The starting design is a 118-residue nanobody directed at a bacterial acyl carrier protein.

Target sequence: MDNIREEIRQYILSQFLPGERSANLQDDTPLLTSGIVDSLGMLRMIGFIEQRFVIEVDAHDATVDNFERIQDIAVFIESKRATRK

Starting nanobody: QVQLVESGGGLVQAGGSLRLSCVVSGSISGIYINGWYRQAPGKQRELVAAIMSRGLTLYVDSVKGRFTISKDNAKKTVYLQMNSLKPEDTADYFCNLMMLGEFAIDVWGQGTQVTVSS

Here is the predicted structure of the unmutated complex.
Amino acid sequence: MDNIREEIRQYILSQFLPGERSANLQDDTPLLTSGIVDSLGMLRMIGFIEQRFVIEVDAHDATVDNFERIQDIAVFIESKRATRK
Amino acid sequence: QVQLVESGGGLVQAGGSLRLSCVVSGSISGIYINGWYRQAPGKQRELVAAIMSRGLTLYVDSVKGRFTISKDNAKKTVYLQMNSLKPEDTADYFCNLMMLGEFAIDVWGQGTQVTVSS
């Protein structure tokens, strides 16, 4: 089983929070509403997710509900993997 | 090497339209974001619109409903259709290509001037 949450955490730390301690980024830390990930950053993150986890993120998927927290992103990725056929 | 060449700028009256073109030459692999940015005199360069390789788009609030970013993969060209132009849209417009990988790599065009007169 992939460690989806840890891979997303490491991506966010390296791309949006350089020099930040990993303990300060929790699975429930707000990403979009906090400003940690801005709109262009969200597109960059979607690109990473599509490539790493081999899923497609459509325009209607790119919502605050799906991308606000690491835990939300992980649930979304699992949902897309479950419906991929 | 990837190169970007913009065209389509010019002088236009308020309420008018222009279409900017950005021809992309060279080899692109993987996932990328094409963007249009603008810089008015004395201001910082700001994002206007972006489009991912799969077609997801982003617009800043000030241009939503007026500007449309699109691409033609056969012509390797990215467009910015600008409708209902306002004097505050006056700026140098720059095409950008951001290639996504372990390190994000930006390529910029030389820019095309858009002047909107009242």

Residues are numbered sequentially along each chain, without an antibody numbering scheme. All structures here are predictions, and every gain or loss in binding is a computer's assessment of a modelled interface, with nothing measured.

The nanobody sits mainly against a helical stretch of the target running from S39 to Q51. In CDR1, I31 touches the target's G47 and Q51, and I33 lies against L40, L43 and R44. In CDR2, M52 meets the target's L43 and I46, L56 meets L43, I46 and A59, and L58 covers S39, L40 and L43. The binder's R54 forms salt bridges with E50 on the helix and with E56 and D58 in the following loop, and hydrogen bonds to the backbone of V57. From CDR3, M98 and L100 both rest on the target's R44.

Each step changes the baseline, the best design so far, which at first is this starting nanobody.

## Step 1: R54N

With R54N in CDR2, the design is about as good a predicted binder as the baseline, and the change is not kept. Asparagine gives up the salt bridges but hydrogen bonds to the target's E50 and to the V57 backbone. Elsewhere, the binder's L100 loses touch with R44. Well-placed hydrogen bonds appear able to stand in for the positive charge here.

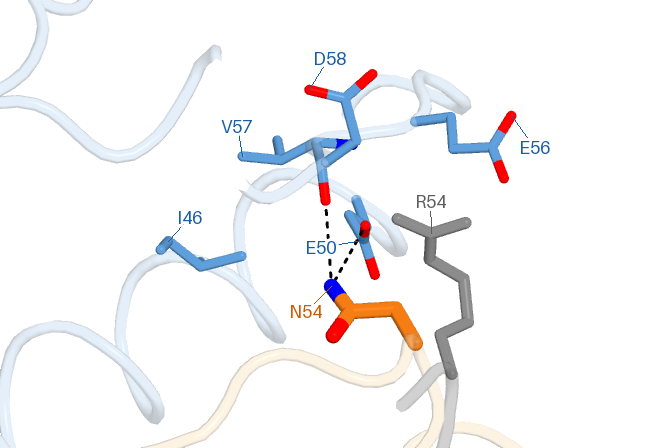
R54N beside the target's E50, E56, V57 and D58, with the old side chain gray, the new one orange and target residues blue. Only one of the repeated predictions is pictured each time, with dashes for its possible hydrogen bonds; the text goes by what most predictions agree on, which may be fewer bonds.

## Step 2: R54Y/L100Q

R54Y/L100Q makes a poorer predicted binder. No reliable placement on the target emerges, so there are no new contacts to read. Tyrosine brings a rigid ring to the acidic patch, and glutamine replaces the CDR3 leucine resting on the target's R44. Either could be responsible.

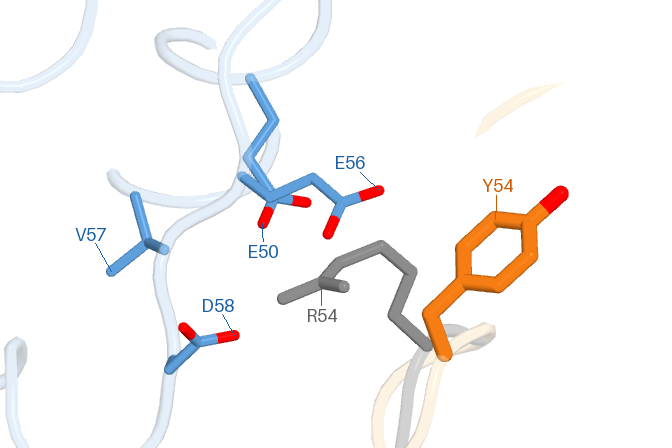
R54Y, laid onto the baseline's pose, with the target's E50, E56, V57 and D58.

## Step 3: R54G

The R54G variant is a poorer predicted binder, and its position on the target is uncertain. Glycine has no side chain to offer the target's E50 or V57 backbone, and it may loosen CDR2. Since asparagine is tolerated, losing the hydrogen bonds is a likelier cause than losing the charge alone.

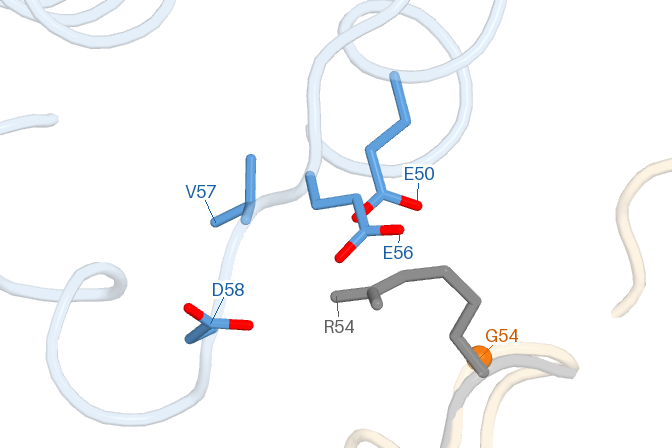
R54G on the baseline's pose, near the target's E50, E56, V57 and D58.

## Step 4: L56I

L56I in CDR2 leaves the design neither a better nor a poorer predicted binder, so the baseline stays. Isoleucine keeps the target's I46 and A59, lets go of L43, and reaches V57, D58 and A62. The hydrophobic contact shifts from the helix toward the loop in what looks like an even trade.

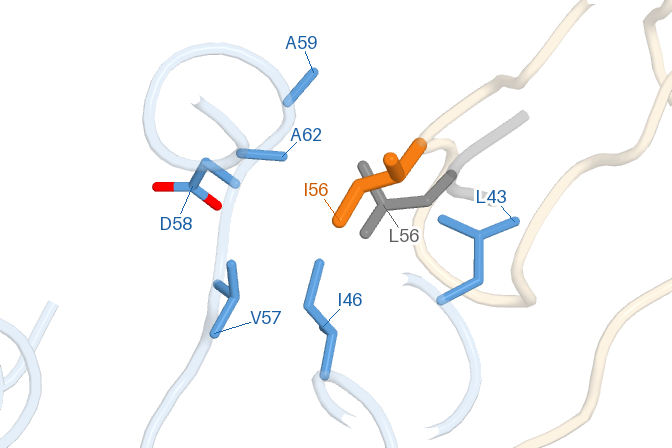
L56I among the target's L43, I46, V57, D58, A59 and A62.

## Step 5: I31L/L58M

Together, I31L/L58M give a poorer predicted binder. The complex is too uncertain to show what becomes of the CDR1 contact with the target's G47 and Q51, or the CDR2 contact with S39, L40 and L43. Both changes preserve hydrophobicity, which suggests that shape matters at one or both sites.

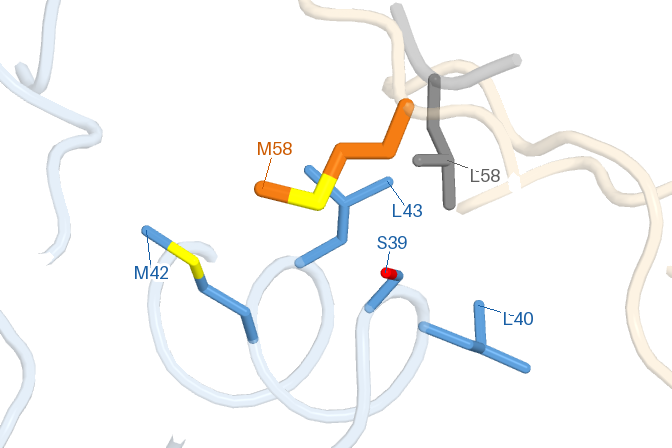
L58M with the target's S39, L40, M42 and L43.

## Step 6: R54K/L58G

A poorer predicted binder results from R54K/L58G, with no dependable docking. Lysine keeps the charge facing the acidic patch but lacks arginine's broad hydrogen-bonding head. Glycine removes the side chain covering the target's L40 and L43. Because the changes come together, this step cannot show whether lysine alone would serve.

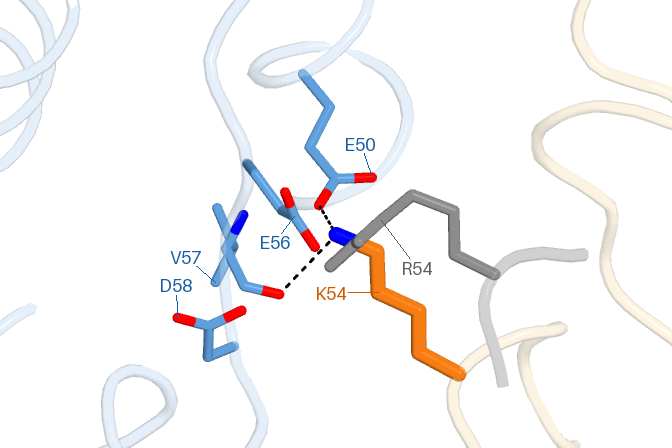
R54K facing the target's E50, E56, V57 and D58.

## Step 7: I31V

I31V in CDR1 yields an equally good predicted binder, near enough, and is not adopted. Valine touches the target's G47 and Q51 just as isoleucine does. It keeps the branch close to the backbone, and isoleucine's extra carbon seems to add little.

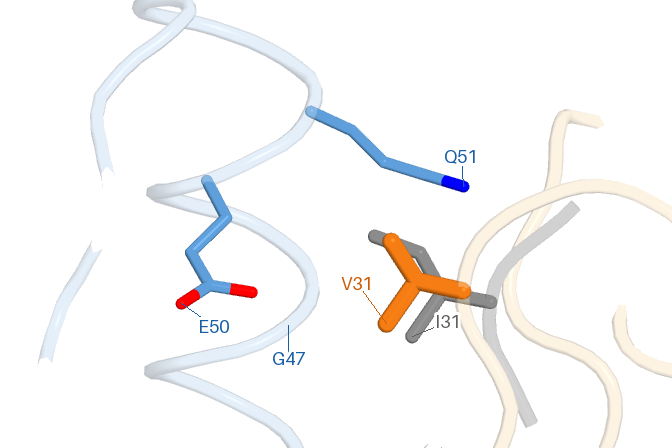
I31V next to the target's G47, E50 and Q51.

## Step 8: I33P

Changing CDR1 by I33P produces a poorer predicted binder that finds no clear seat on the target. Isoleucine spans the target's L40, L43 and R44. Proline has less reach and no backbone NH, so it may both weaken that contact and distort the binder's local structure.

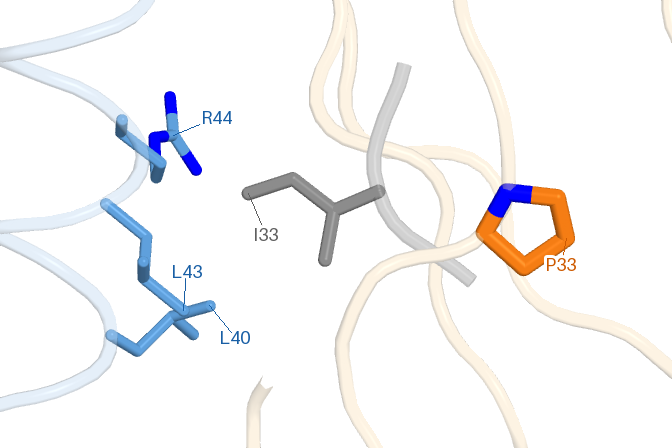
I33P with the target's L40, L43 and R44.

## Step 9: I33F

I33F is also a poorer predicted binder, and how it would sit is unresolved. Phenylalanine is hydrophobic, but its ring may be too bulky for the space against the target's L43 and R44. Taken with proline, this suggests that the position needs something close to isoleucine's shape.

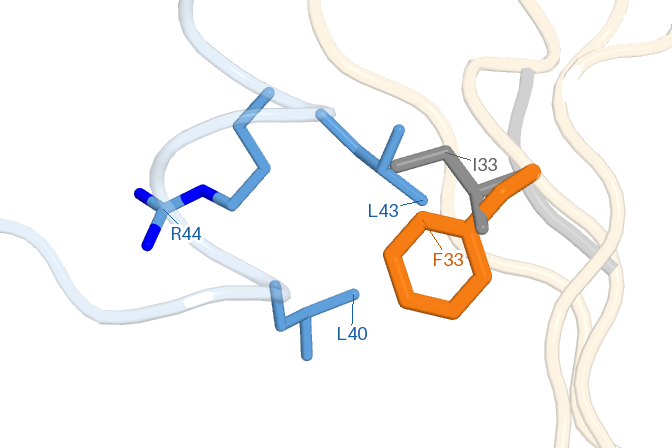
I33F, superposed on the baseline's pose, by the target's L40, L43 and R44.

## Step 10: R54F

With R54F, the nanobody becomes a poorer predicted binder and has no trustworthy binding geometry. A phenyl ring can neither pair with the target's E50, E56 and D58 nor hydrogen bond to the V57 backbone. This fits the inference that the site prefers a polar side chain of suitable shape.

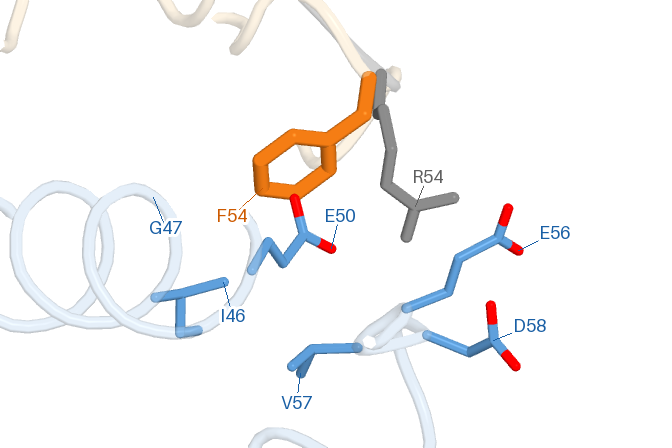
R54F placed on the baseline's pose, with the target's I46, G47, E50, E56, V57 and D58.

## Step 11: M52V

M52V in CDR2 gives a poorer predicted binder, for which no convincing complex is found. Methionine's long, flexible side chain reaches the target's L43 and I46. Valine is shorter and branched, and probably leaves a gap over this hydrophobic patch.

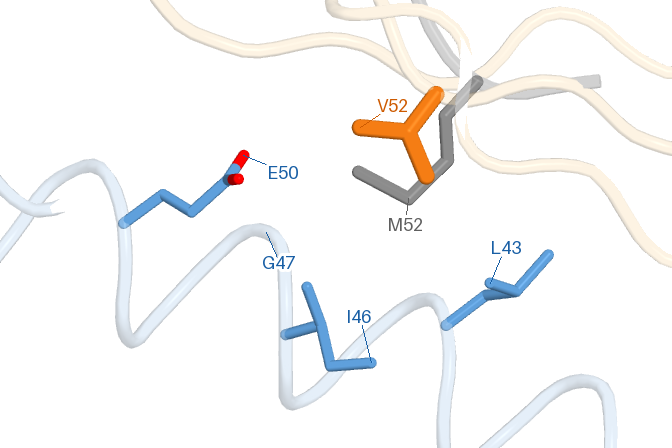
M52V opposite the target's L43, I46, G47 and E50.

## Step 12: L56K

The L56K design is a poorer predicted binder, with its orientation left in doubt. Leucine sits against the target's nonpolar L43, I46 and A59, and isoleucine does comparably well. Lysine would bring a charge to that surface, a cost that the nearby D58 apparently does not repay.

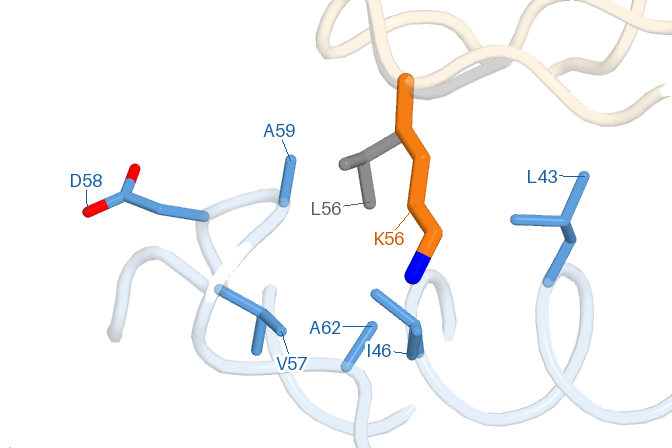
L56K, overlaid on the baseline's pose, among the target's L43, I46, V57, D58, A59 and A62.

## Step 13: L58Y

L58Y makes the design a poorer predicted binder, again without a settled placement. Tyrosine is larger and more polar than the leucine covering the target's S39, L40 and L43, and may not fit there. The designs carrying methionine or glycine here also fall behind, though each has a second change.

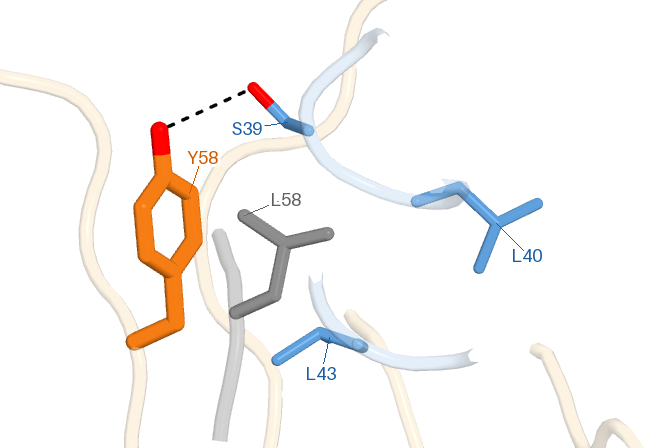
L58Y against the target's S39, L40 and L43.

## Step 14: I33D/M52N

Combining I33D/M52N leads to a poorer predicted binder whose interface cannot be modelled with confidence. Both changes put short polar groups where hydrophobic side chains meet the target's L43. Aspartate might in principle pair with R44, but stripping the nonpolar cover from this helix likely outweighs any such gain. The two effects cannot be separated.

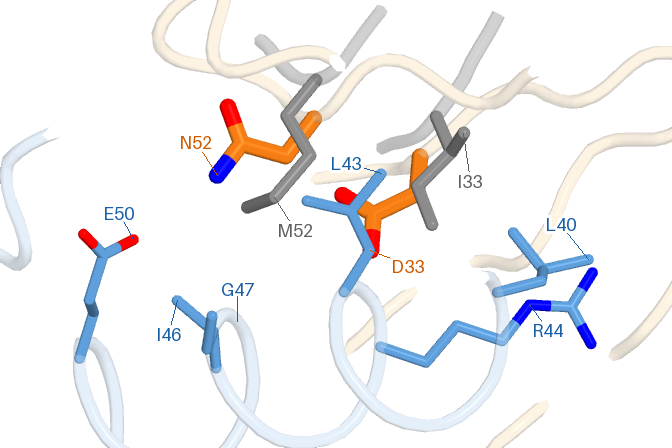
I33D/M52N with the target's L40, L43, R44, I46, G47 and E50.

## Step 15: I31V/M98E

I31V/M98E is a far better predicted binder and becomes the baseline. Valine keeps the contacts with the target's G47 and Q51. In CDR3, methionine only rested against the target's R44, whereas glutamate keeps that contact and adds a salt bridge. The binder's I33 loses contact with L40.

Since I31V alone makes no real difference in step 7, the new charge pair is the likely source of the gain, although M98E is not tried by itself.

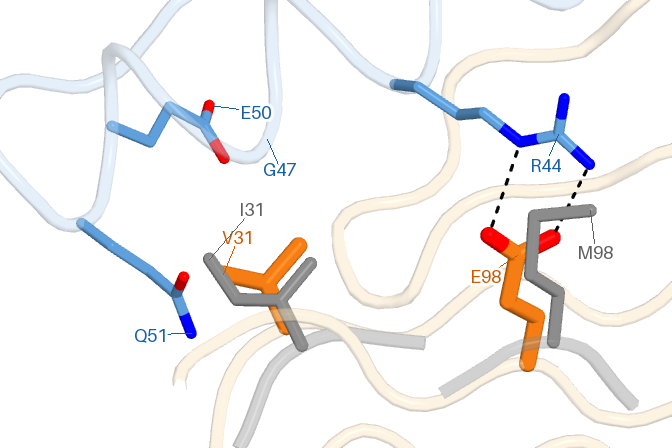
I31V/M98E with the target's R44, G47, E50 and Q51.

## Step 16: L56I

On the baseline carrying V31 and E98, L56I gives a better predicted binder and is carried forward. As in step 4, isoleucine leaves the target's L43, keeps I46 and A59, and adds V57, D58 and A62. This time the backbone of the binder's G101 also gains a hydrogen bond to the target's Q51.

The local contacts do not explain why the outcome differs from step 4. A small shift in how the whole nanobody sits may contribute, so a neutral change can be worth retrying on a new baseline.

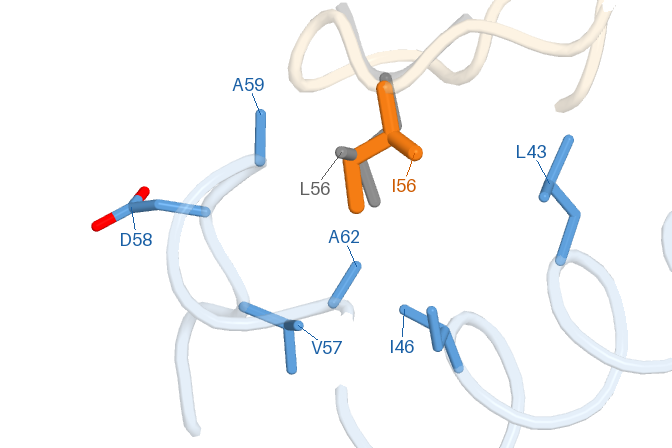
L56I in the I31V/M98E background, with the target's L43, I46, V57, D58, A59 and A62.

## Step 17: L100F

Adding L100F in CDR3 makes a better predicted binder, and the change is kept. In the baseline, leucine now touches the target's G47, and its backbone hydrogen bonds to Q51. Phenylalanine spreads across R44, G47, F48 and Q51. Having no side chain, G47 leaves room on the helix that a flat ring can plausibly fill, with F48 as an aromatic neighbor.

The binder's V31 also picks up E50, while I56 loses A62 and the backbone hydrogen bonds from positions 100 and 101 to Q51 disappear. The broader packing seems to outweigh these losses.

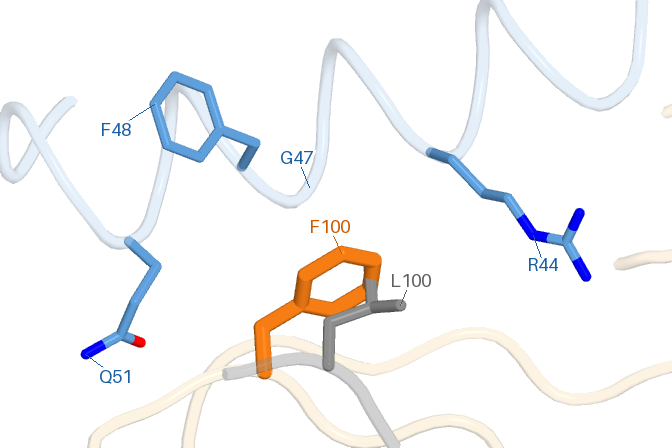
L100F with the target's R44, G47, F48 and Q51.

## The final design

The best design overall carries I31V/L56I/M98E/L100F. It is a far better predicted binder than the starting nanobody, and its interface is modelled with confidence.

Final nanobody: QVQLVESGGGLVQAGGSLRLSCVVSGSISGVYINGWYRQAPGKQRELVAAIMSRGITLYVDSVKGRFTISKDNAKKTVYLQMNSLKPEDTADYFCNLEMFGEFAIDVWGQGTQVTVSS

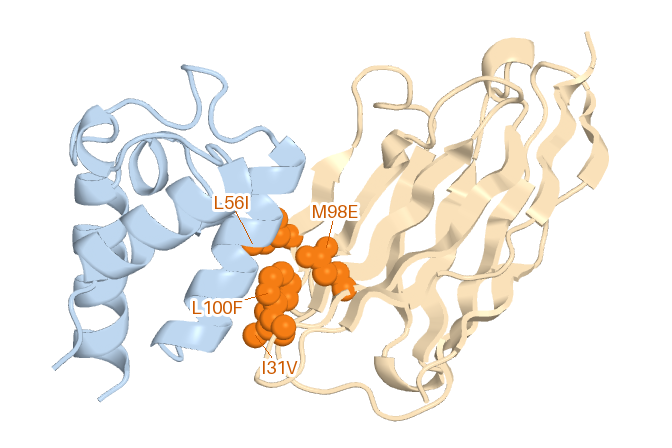
The whole final complex, with the target pale blue, the binder pale orange and the side chains that differ from the start as orange spheres.

## What this target wants

The predictions favor close-fitting aliphatic side chains over the target's L40, L43 and I46. The binder's I33, M52 and L58 supply most of this cover, joined by framework L47 against L40. Isoleucine at binder position 56 extends it toward the loop at V57 to A59, and valine or isoleucine suits position 31 opposite G47 and Q51.

Around that core, the predictions favor matching the target's polar groups. Glutamate at binder position 98 pairs with R44 and accompanies the largest gain. Position 54 suits arginine for its salt bridges to E50, E56 and D58, although hydrogen-bonding asparagine does about as well in the starting design. Phenylalanine at position 100 is favored over the target's G47 and F48.

The changes to avoid, on these predictions, are glycine or phenylalanine at binder position 54, proline or phenylalanine at 33, valine at 52, lysine at 56 and tyrosine at 58. Short polar residues at 33 and 52 are also disfavored, at least as a pair.